# Designing a nanobody against a CHC2 zinc finger domain-containing protein

The target is a CHC2 zinc finger domain-containing protein from *Anaerotruncus massiliensis*.

Target sequence: MNQNDRLLDELRGYLPEYMAQKRMVVGRGKKLIRCINPQHSDSTPSMSYYPKTKKLHCFGCGATYDLFDVIRMDYPDCDSFPRQVKKACELFGVPFPEDFGRDPAASPAPRAGARAAAPA

Starting nanobody, numbered sequentially: EVQLQASGGGFVQPGGSLRLSCAASGSTVSDYNIGWFRQAPGKEREFVSAILSFDGGRSYYADSVKGRFTISRDNSKNTVYLQMNSLRAEDTATYYCAPDEVWIDDSLADYWGQGTQVTVSS

This is the structural model for those sequences.
Amino acid sequence: MNQNDRLLDELRGYLPEYMAQKRMVVGRGKKLIRCINPQHSDSTPSMSYYPKTKKLHCFGCGATYDLFDVIRMDYPDCDSFPRQVKKACELFGVPFPEDFGRDPAASPAPRAGARAAAPA
Amino acid sequence: EVQLQASGGGFVQPGGSLRLSCAASGSTVSDYNIGWFRQAPGKEREFVSAILSFDGGRSYYADSVKGRFTISRDNSKNTVYLQMNSLRAEDTATYYCAPDEVWIDDSLADYWGQGTQVTVSS
Repeated sequence: MNQNDRLLDELRGYLPEYMAQKRMVVGRGKKLIRCINPQHSDSTPSMSYYPKTKKLHCFGCGATYDLFDVIRMDYPDCDSFPRQVKKACELFGVPFPEDFGRDPAASPAPRAGARAAAPA
Repeated sequence: EVQLQASGGGFVQPGGSLRLSCAASGSTVSDYNIGWFRQAPGKEREFVSAILSFDGGRSYYADSVKGRFTISRDNSKNTVYLQMNSLRAEDTATYYCAPDEVWIDDSLADYWGQGTQVTVSS
């Protein structure tokens, strides 16, 4: 695991804290929250957090979100992956590498993951 | 971890019914969120229905099956059922059941098992 992969894995672990700051407590026991997908009108809580994958998943619409996906939704000016990572670093006090996203050999994850399957 | 076995598939005419079974061993089925998925040849596996281990056993359905399929759990038989009514040709697929840890984690893809074939044809 390279330096960027370790940074991303650490940051993704903050998703429960991020959601709690939004007053949406996840990850403890058998608690669901309302789905955060704007395309899903969820009157019944259907979204759960999965600690192993560090993602939210909605049983109603099938959507899956990690920390950076939720940051993009909440901070529209963070419209690129490096900006989302930088925002996460700022929010959680983690040092942000100055050259993040400028070294293609050091940052393959944004190109290979499920996020590359469709535009935001 | 829980071992799940799907069964009850078969051939049925359009408009017919089948009940699939997802029998658990090694653990108690009511401790898991259990989902049904299906995969037709040449297509990706798609969500069909789920029943939760909590919240009173709340159930969820894909839009394509709402009103026709009903998921249920019988704790005395350690089994989750999928009652499929008003079957259509597009319901033809291999049906799988799995706990939510399996469907949300791509690294566990080998844990899906063999499934049970449902064929809807006149």

All structures and effects on binding here are a model's predictions, not measurements.

## CDR1 and CDR3

Trial 1. Is predicted binding better after the nanobody mutations I34V, D100H and D106P?

Result: Yes, far better, and this becomes the running best. The starting design has no reliable placement on the target, but this one does. In CDR3, H100 hydrogen-bonds to the target's Y50 and packs against its Y50, H57 and F59. A ring plausibly suits this aromatic patch better than a charged aspartate. V34 in CDR1 and P106 in CDR3 make no lasting contact but may shape the loops, so the credit cannot be assigned.

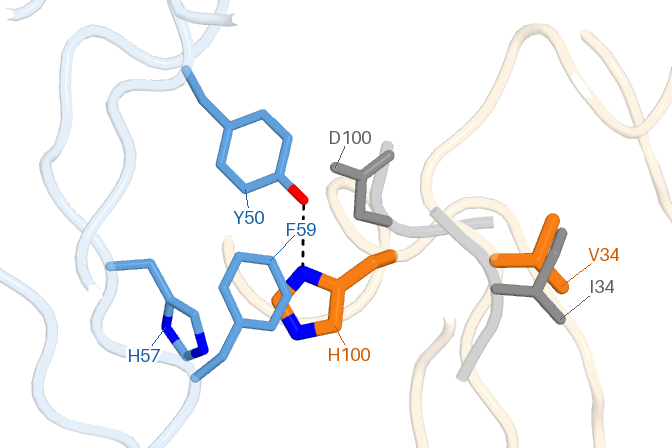
D100H and I34V with the target's Y50, H57 and F59; in close-ups, old side chains are gray, new ones orange and target residues blue. The close-ups each come from a single predicted structure, whose polar contacts are dashed; some don't hold up in repeat predictions, and the text doesn't count them.

## CDR2 and CDR3

Trial 2. Are F54K, E101Y and I104Q bad news for binding?

Result: Yes, predicted binding suffers greatly, and the model cannot place the variant reliably. In the running best, F54 in CDR2 lies against the target's K30, K31 and L32, where another lysine might be repelled. In CDR3, E101 hydrogen-bonds to the target's T53 and touches its Y50, while I104 rests on its Y50 and H57. Any of these substitutions could be responsible.

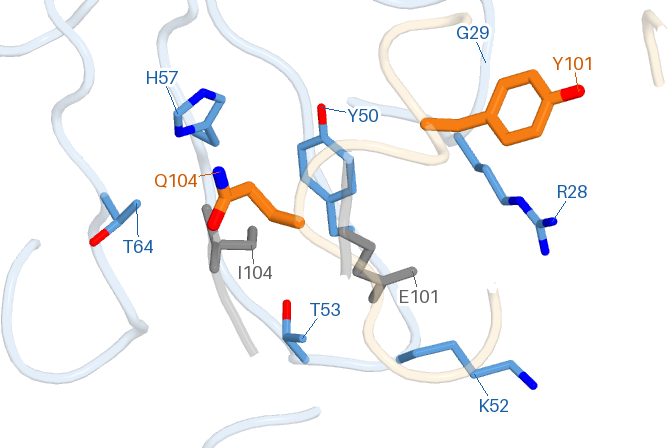
I104Q and E101Y near the target's Y50, T53 and H57.

Trial 3. Do F54H, I104T and D105E help or hurt?

Result: They hurt badly in the prediction, leaving no dependable pose. Two hydrophobic contact residues become more polar. D105 in CDR3 hydrogen-bonds to the target's T53, and glutamate keeps the charge but may overreach that partner.

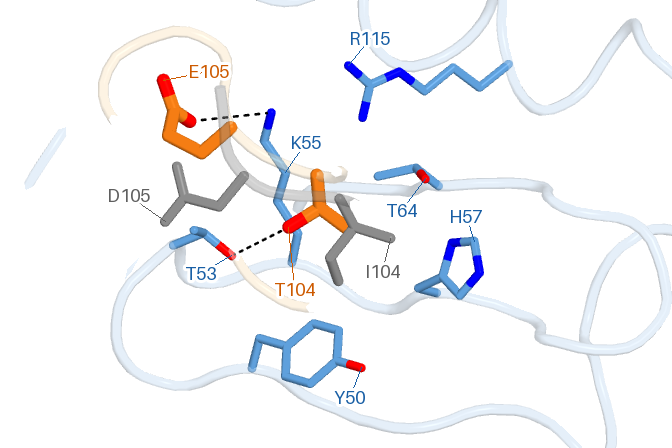
I104T and D105E near the target's Y50, T53 and H57.

Trial 4. Is binding better after F54L, H100N and D105M?

Result: No, it is predicted to be far worse, with the placement uncertain. Leucine lacks F54's flat face, asparagine lacks the ring that H100 sets against the target's aromatics, and methionine is a poor substitute for D105's hydrogen bond to the target's T53. Their separate costs are unknown.

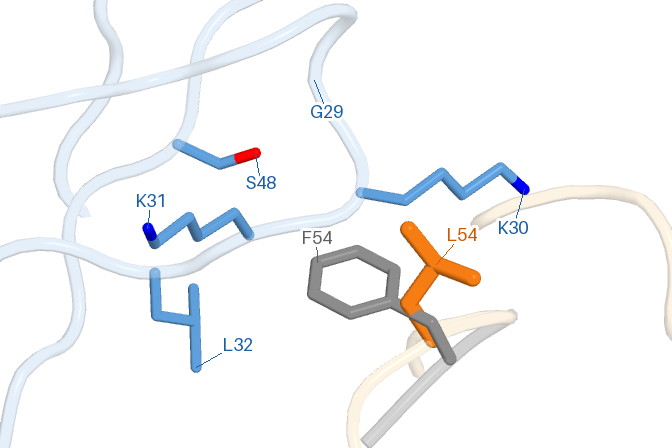
F54L laid onto the earlier design's pose, near the target's K30, K31 and L32.

Trial 5. Are L52I, I104W and D105G bad news?

Result: Yes, expected binding falls steeply and no clear pose emerges. L52 in CDR2 touches the target's L32 and F59, and isoleucine's earlier branch may alter that fit. Tryptophan could crowd the site held by I104, while glycine removes the side chain that bonds to the target's T53.

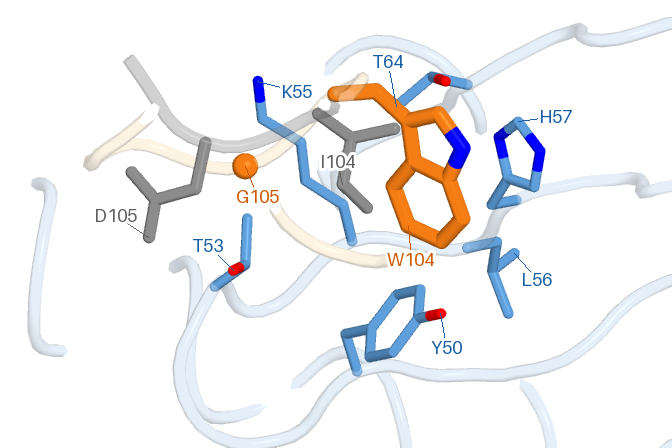
I104W and D105G laid onto the earlier design's pose, near the target's Y50, T53 and H57.

## Around the target's L32 and F59

Trial 6. Do N33R, L52F and R58S help or hurt?

Result: They hurt, with a large predicted loss and no settled binding mode. N33 in CDR1 hydrogen-bonds to the target's Y50, and arginine may be too long to do so. In CDR2, phenylalanine adds bulk where L52 meets the target's L32 and F59, and serine lacks the reach that brings R58 to that L32.

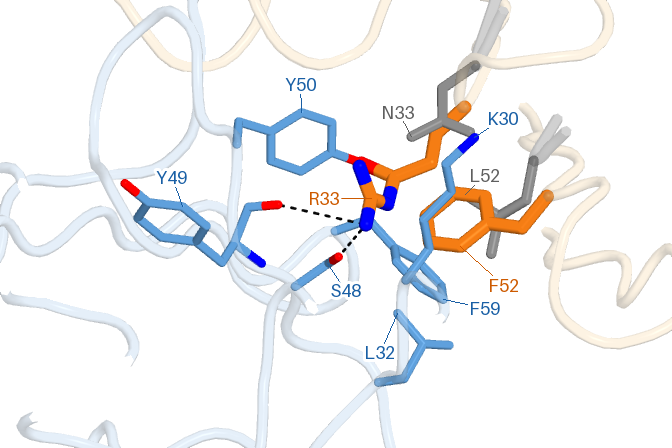
N33R and L52F near the target's L32, Y50 and F59.

Trial 7. Is binding better after A50F?

Result: No, the model rates it far worse and loses the pose. The nanobody's A50, in CDR2, sets its methyl group against the target's F59. As this is the only mutation, the likely lesson is that there is no room for a ring here.

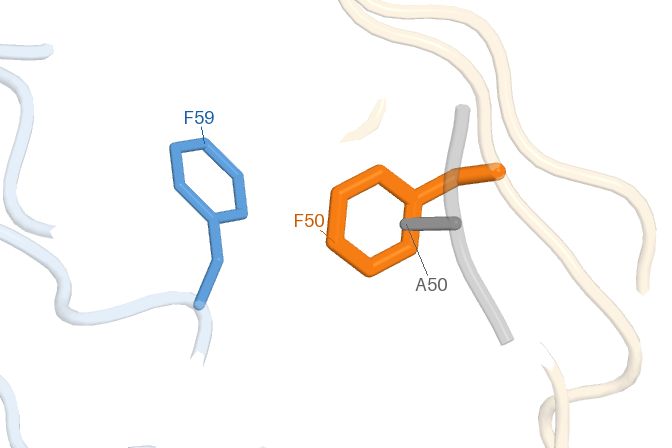
A50F beside the target's F59.

Trial 8. Is F54H alone bad news?

Result: Yes, predicted binding drops sharply and the placement becomes unreliable. This mutation could therefore account for trial 3 unaided. Histidine keeps a ring but is smaller and more polar, which suggests that the target's L32 and the carbon chains of its K30 and K31 prefer a broad, nonpolar face.

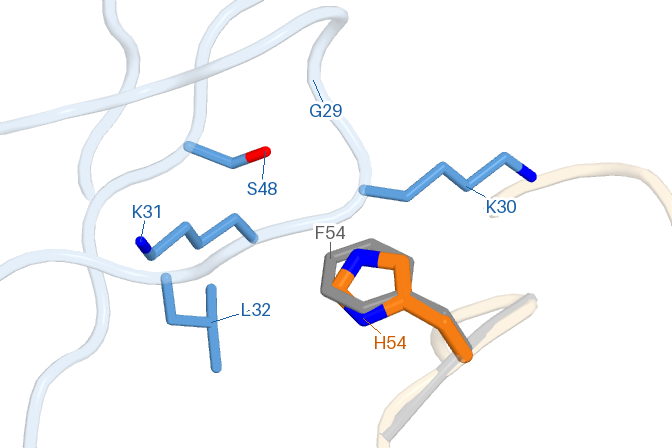
F54H laid onto the earlier design's pose, near the target's K30, K31 and L32.

Trial 9. Do D55G, R58A and E101D help or hurt?

Result: They hurt computed binding severely, and no pose is trustworthy. D55 in CDR2 only grazes the target's L32, whereas R58 packs against it, and both are cut short. Aspartate keeps E101's charge but may not reach the backbone and side chain of the target's T53.

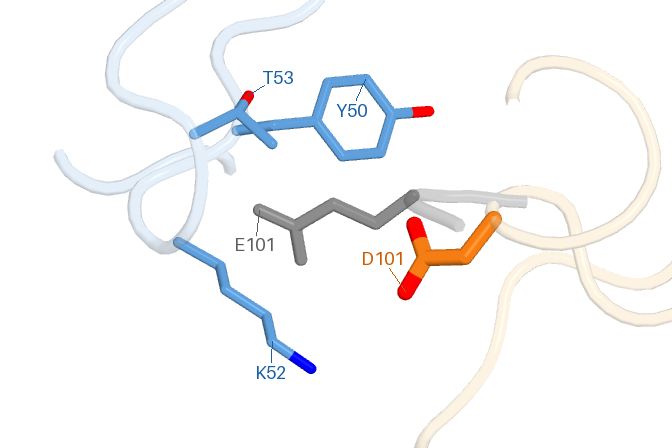
E101D near the target's Y50, K52 and T53.

## Around the target's Y50

Trial 10. Is binding better after D31Y, N33D and I104V?

Result: No, it is predicted to be much worse, without a definite pose. D31 in CDR1 only brushes the target's K30, though tyrosine gives up any attraction between their charges. N33D removes a hydrogen-bond donor beside the target's Y50, and I104V trims the surface resting on its Y50 and H57.

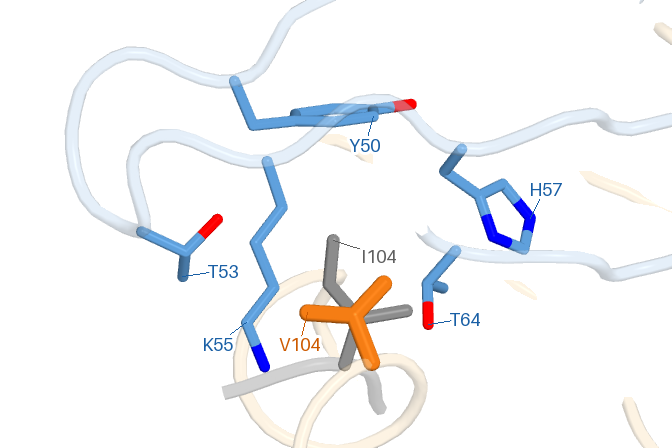
I104V near the target's Y50, H57 and T64.

Trial 11. Are D31Y, N33S and E101Y bad news?

Result: Yes, modelled binding suffers heavily, and the variant cannot be placed with confidence. Serine may be too short for N33's bond to the target's Y50, and tyrosine is unlikely to reproduce E101's bonds to its T53. D31Y and E101Y have each appeared before, but neither alone.

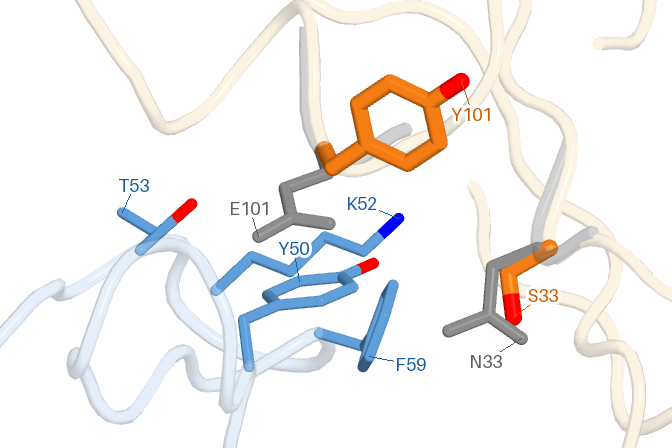
E101Y and N33S laid onto the earlier design's pose, near the target's Y50, T53 and F59.

Trial 12. Does W103Y help or hurt?

Result: It helps, with a plain predicted gain, and joins the trial 1 mutations in the running best. Neither ring at this CDR3 position touches the target consistently, so direct contacts do not explain the gain. The loop may settle differently, since the neighbouring I104 now meets the target's T64 as well as its Y50 and H57.

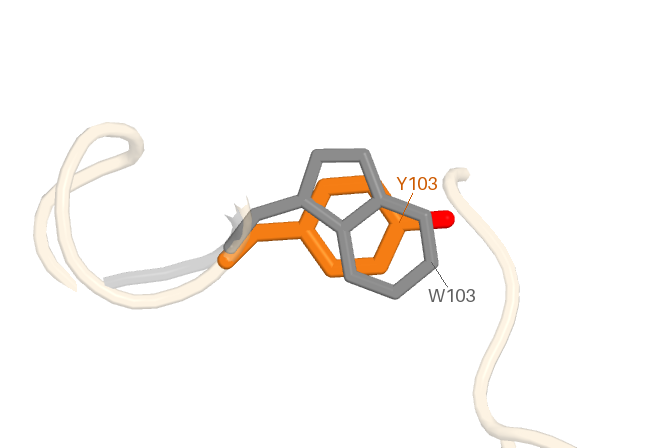
W103Y, with no target residue close enough to be drawn.

Trial 13. Is binding better after R58T, I104N and L108H?

Result: No, the prediction is far worse and the pose is in doubt. Threonine shortens R58's reach toward the target's L32, and asparagine puts a polar amide where I104 packs. L108 in CDR3 only skims the target's K52, so its replacement is a weaker suspect.

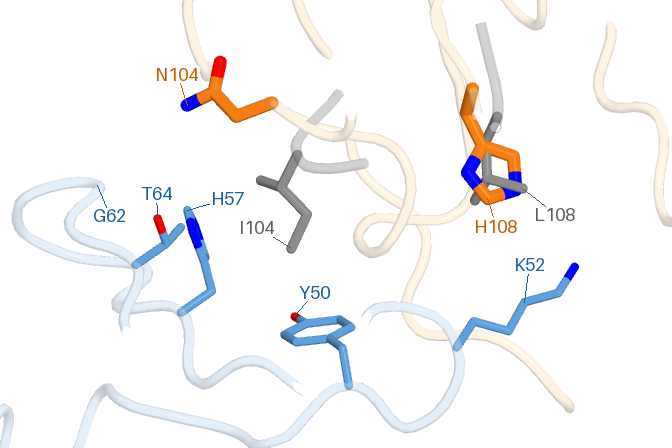
I104N and L108H near the target's Y50, K52, H57 and T64.

Trial 14. Is I104R bad news?

Result: Yes, predicted binding falls a long way, and no reliable pose remains. With position 104 changed alone, we can infer that a long, charged side chain fits poorly where compact, hydrophobic isoleucine meets the target's Y50, H57 and T64.

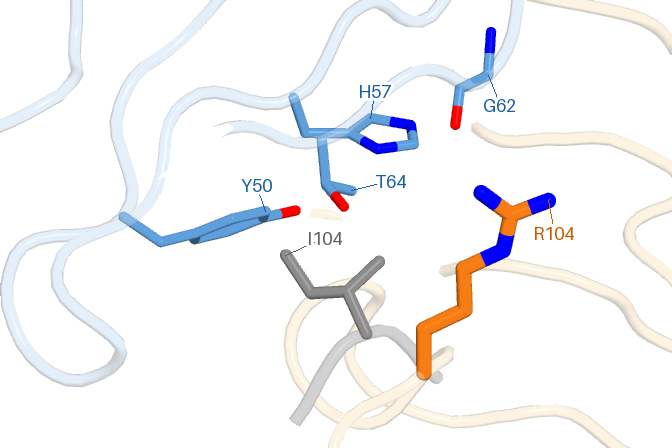
I104R laid onto the earlier design's pose, near the target's Y50, H57 and T64.

## From the target's K30 to its H57

Trial 15. Does S53I help or hurt?

Result: It hurts predicted binding greatly, although a pose survives. S53 in CDR2 hydrogen-bonds to the target's K30, whereas isoleucine only packs against it. The loop appears to shift: F54 loses the target's K31, and R58 leaves the target's L32 and bonds to the backbone of its P45. The new contacts apparently do not repay the losses.

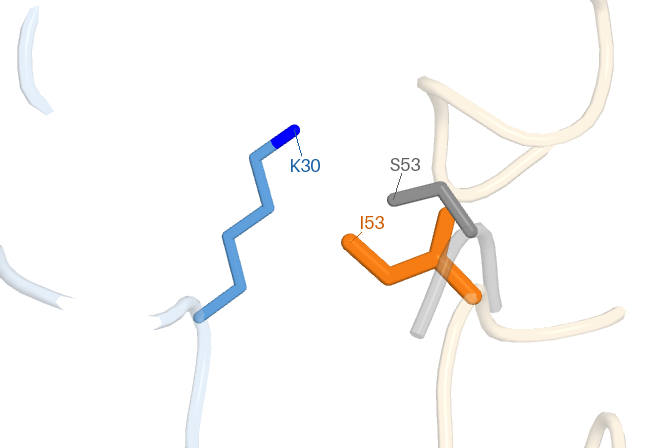
S53I beside the target's K30.

Trial 16. Is binding better after A50I, I104L and L108R?

Result: No, it is predicted to be far worse, though the variant still docks. I50 keeps contact with the target's F59, and L104 keeps the target's Y50 and H57 but loses its T64. R108 finds no steady partner, where leucine skimmed the target's K52. The nanobody's Y60 gains a hydrogen bond to the backbone of the target's P45, but S53's bond to the target's K30 and E101's bonds to its T53 disappear. Hydrophobic swaps may thus disturb polar contacts some distance away.

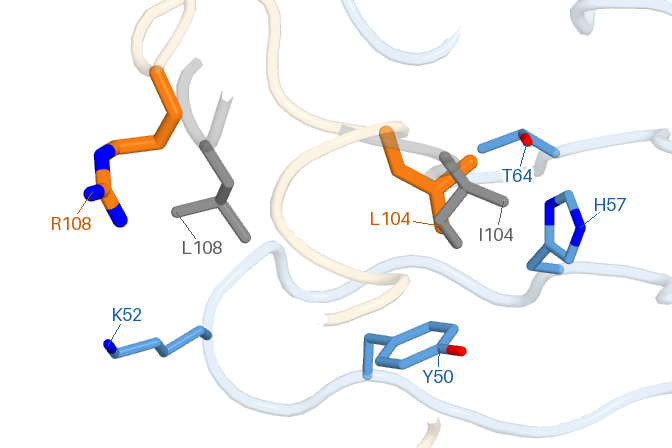
I104L and L108R near the target's Y50, K52, H57 and T64.

## The whole interface

The best design overall comes from trial 12 and carries I34V, D100H, W103Y and D106P. Its interface is confidently modelled, and its predicted binding is far better than the start's.

Final sequence: EVQLQASGGGFVQPGGSLRLSCAASGSTVSDYNVGWFRQAPGKEREFVSAILSFDGGRSYYADSVKGRFTISRDNSKNTVYLQMNSLRAEDTATYYCAPHEVYIDPSLADYWGQGTQVTVSS

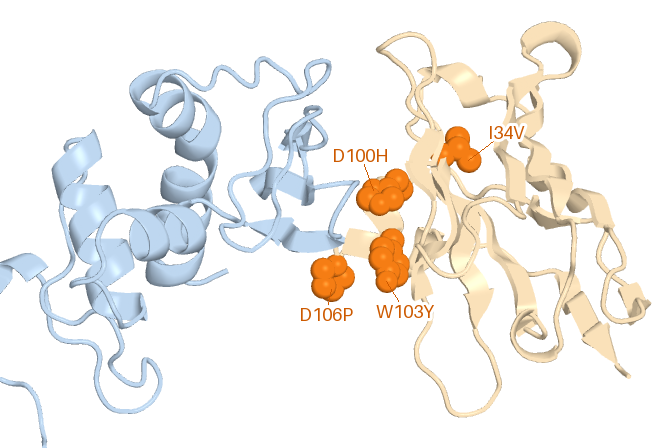
The final complex, with the target pale blue, the nanobody pale orange and side chains that differ from the start as orange spheres.

At the target's Y50, H57 and F59, the predictions favor a ring that also hydrogen-bonds, the nanobody's H100. It is supported by a short polar N33 and a compact hydrophobic I104. Next to these, Y103 is preferred to tryptophan despite making no steady contact.

The target's F59 also meets the nanobody's small A50, aliphatic L52 and framework Y60. Along the target's K30, K31 and L32, the favored design offers a small hydrogen-bonding S53, a nonpolar aromatic F54 and a long R58. At the target's T53, it uses the acidic hydrogen-bond acceptors E101 and D105.

The clearest things to avoid, each predicted to be costly alone, are phenylalanine at nanobody position 50, isoleucine at 53, histidine at 54 and arginine at 104. The other contact preferences are less certain, because those positions change only in combination or, for Y60, not at all. In general, the predictions favor preserving the size and hydrogen bonds of the contact residues over adding bulk.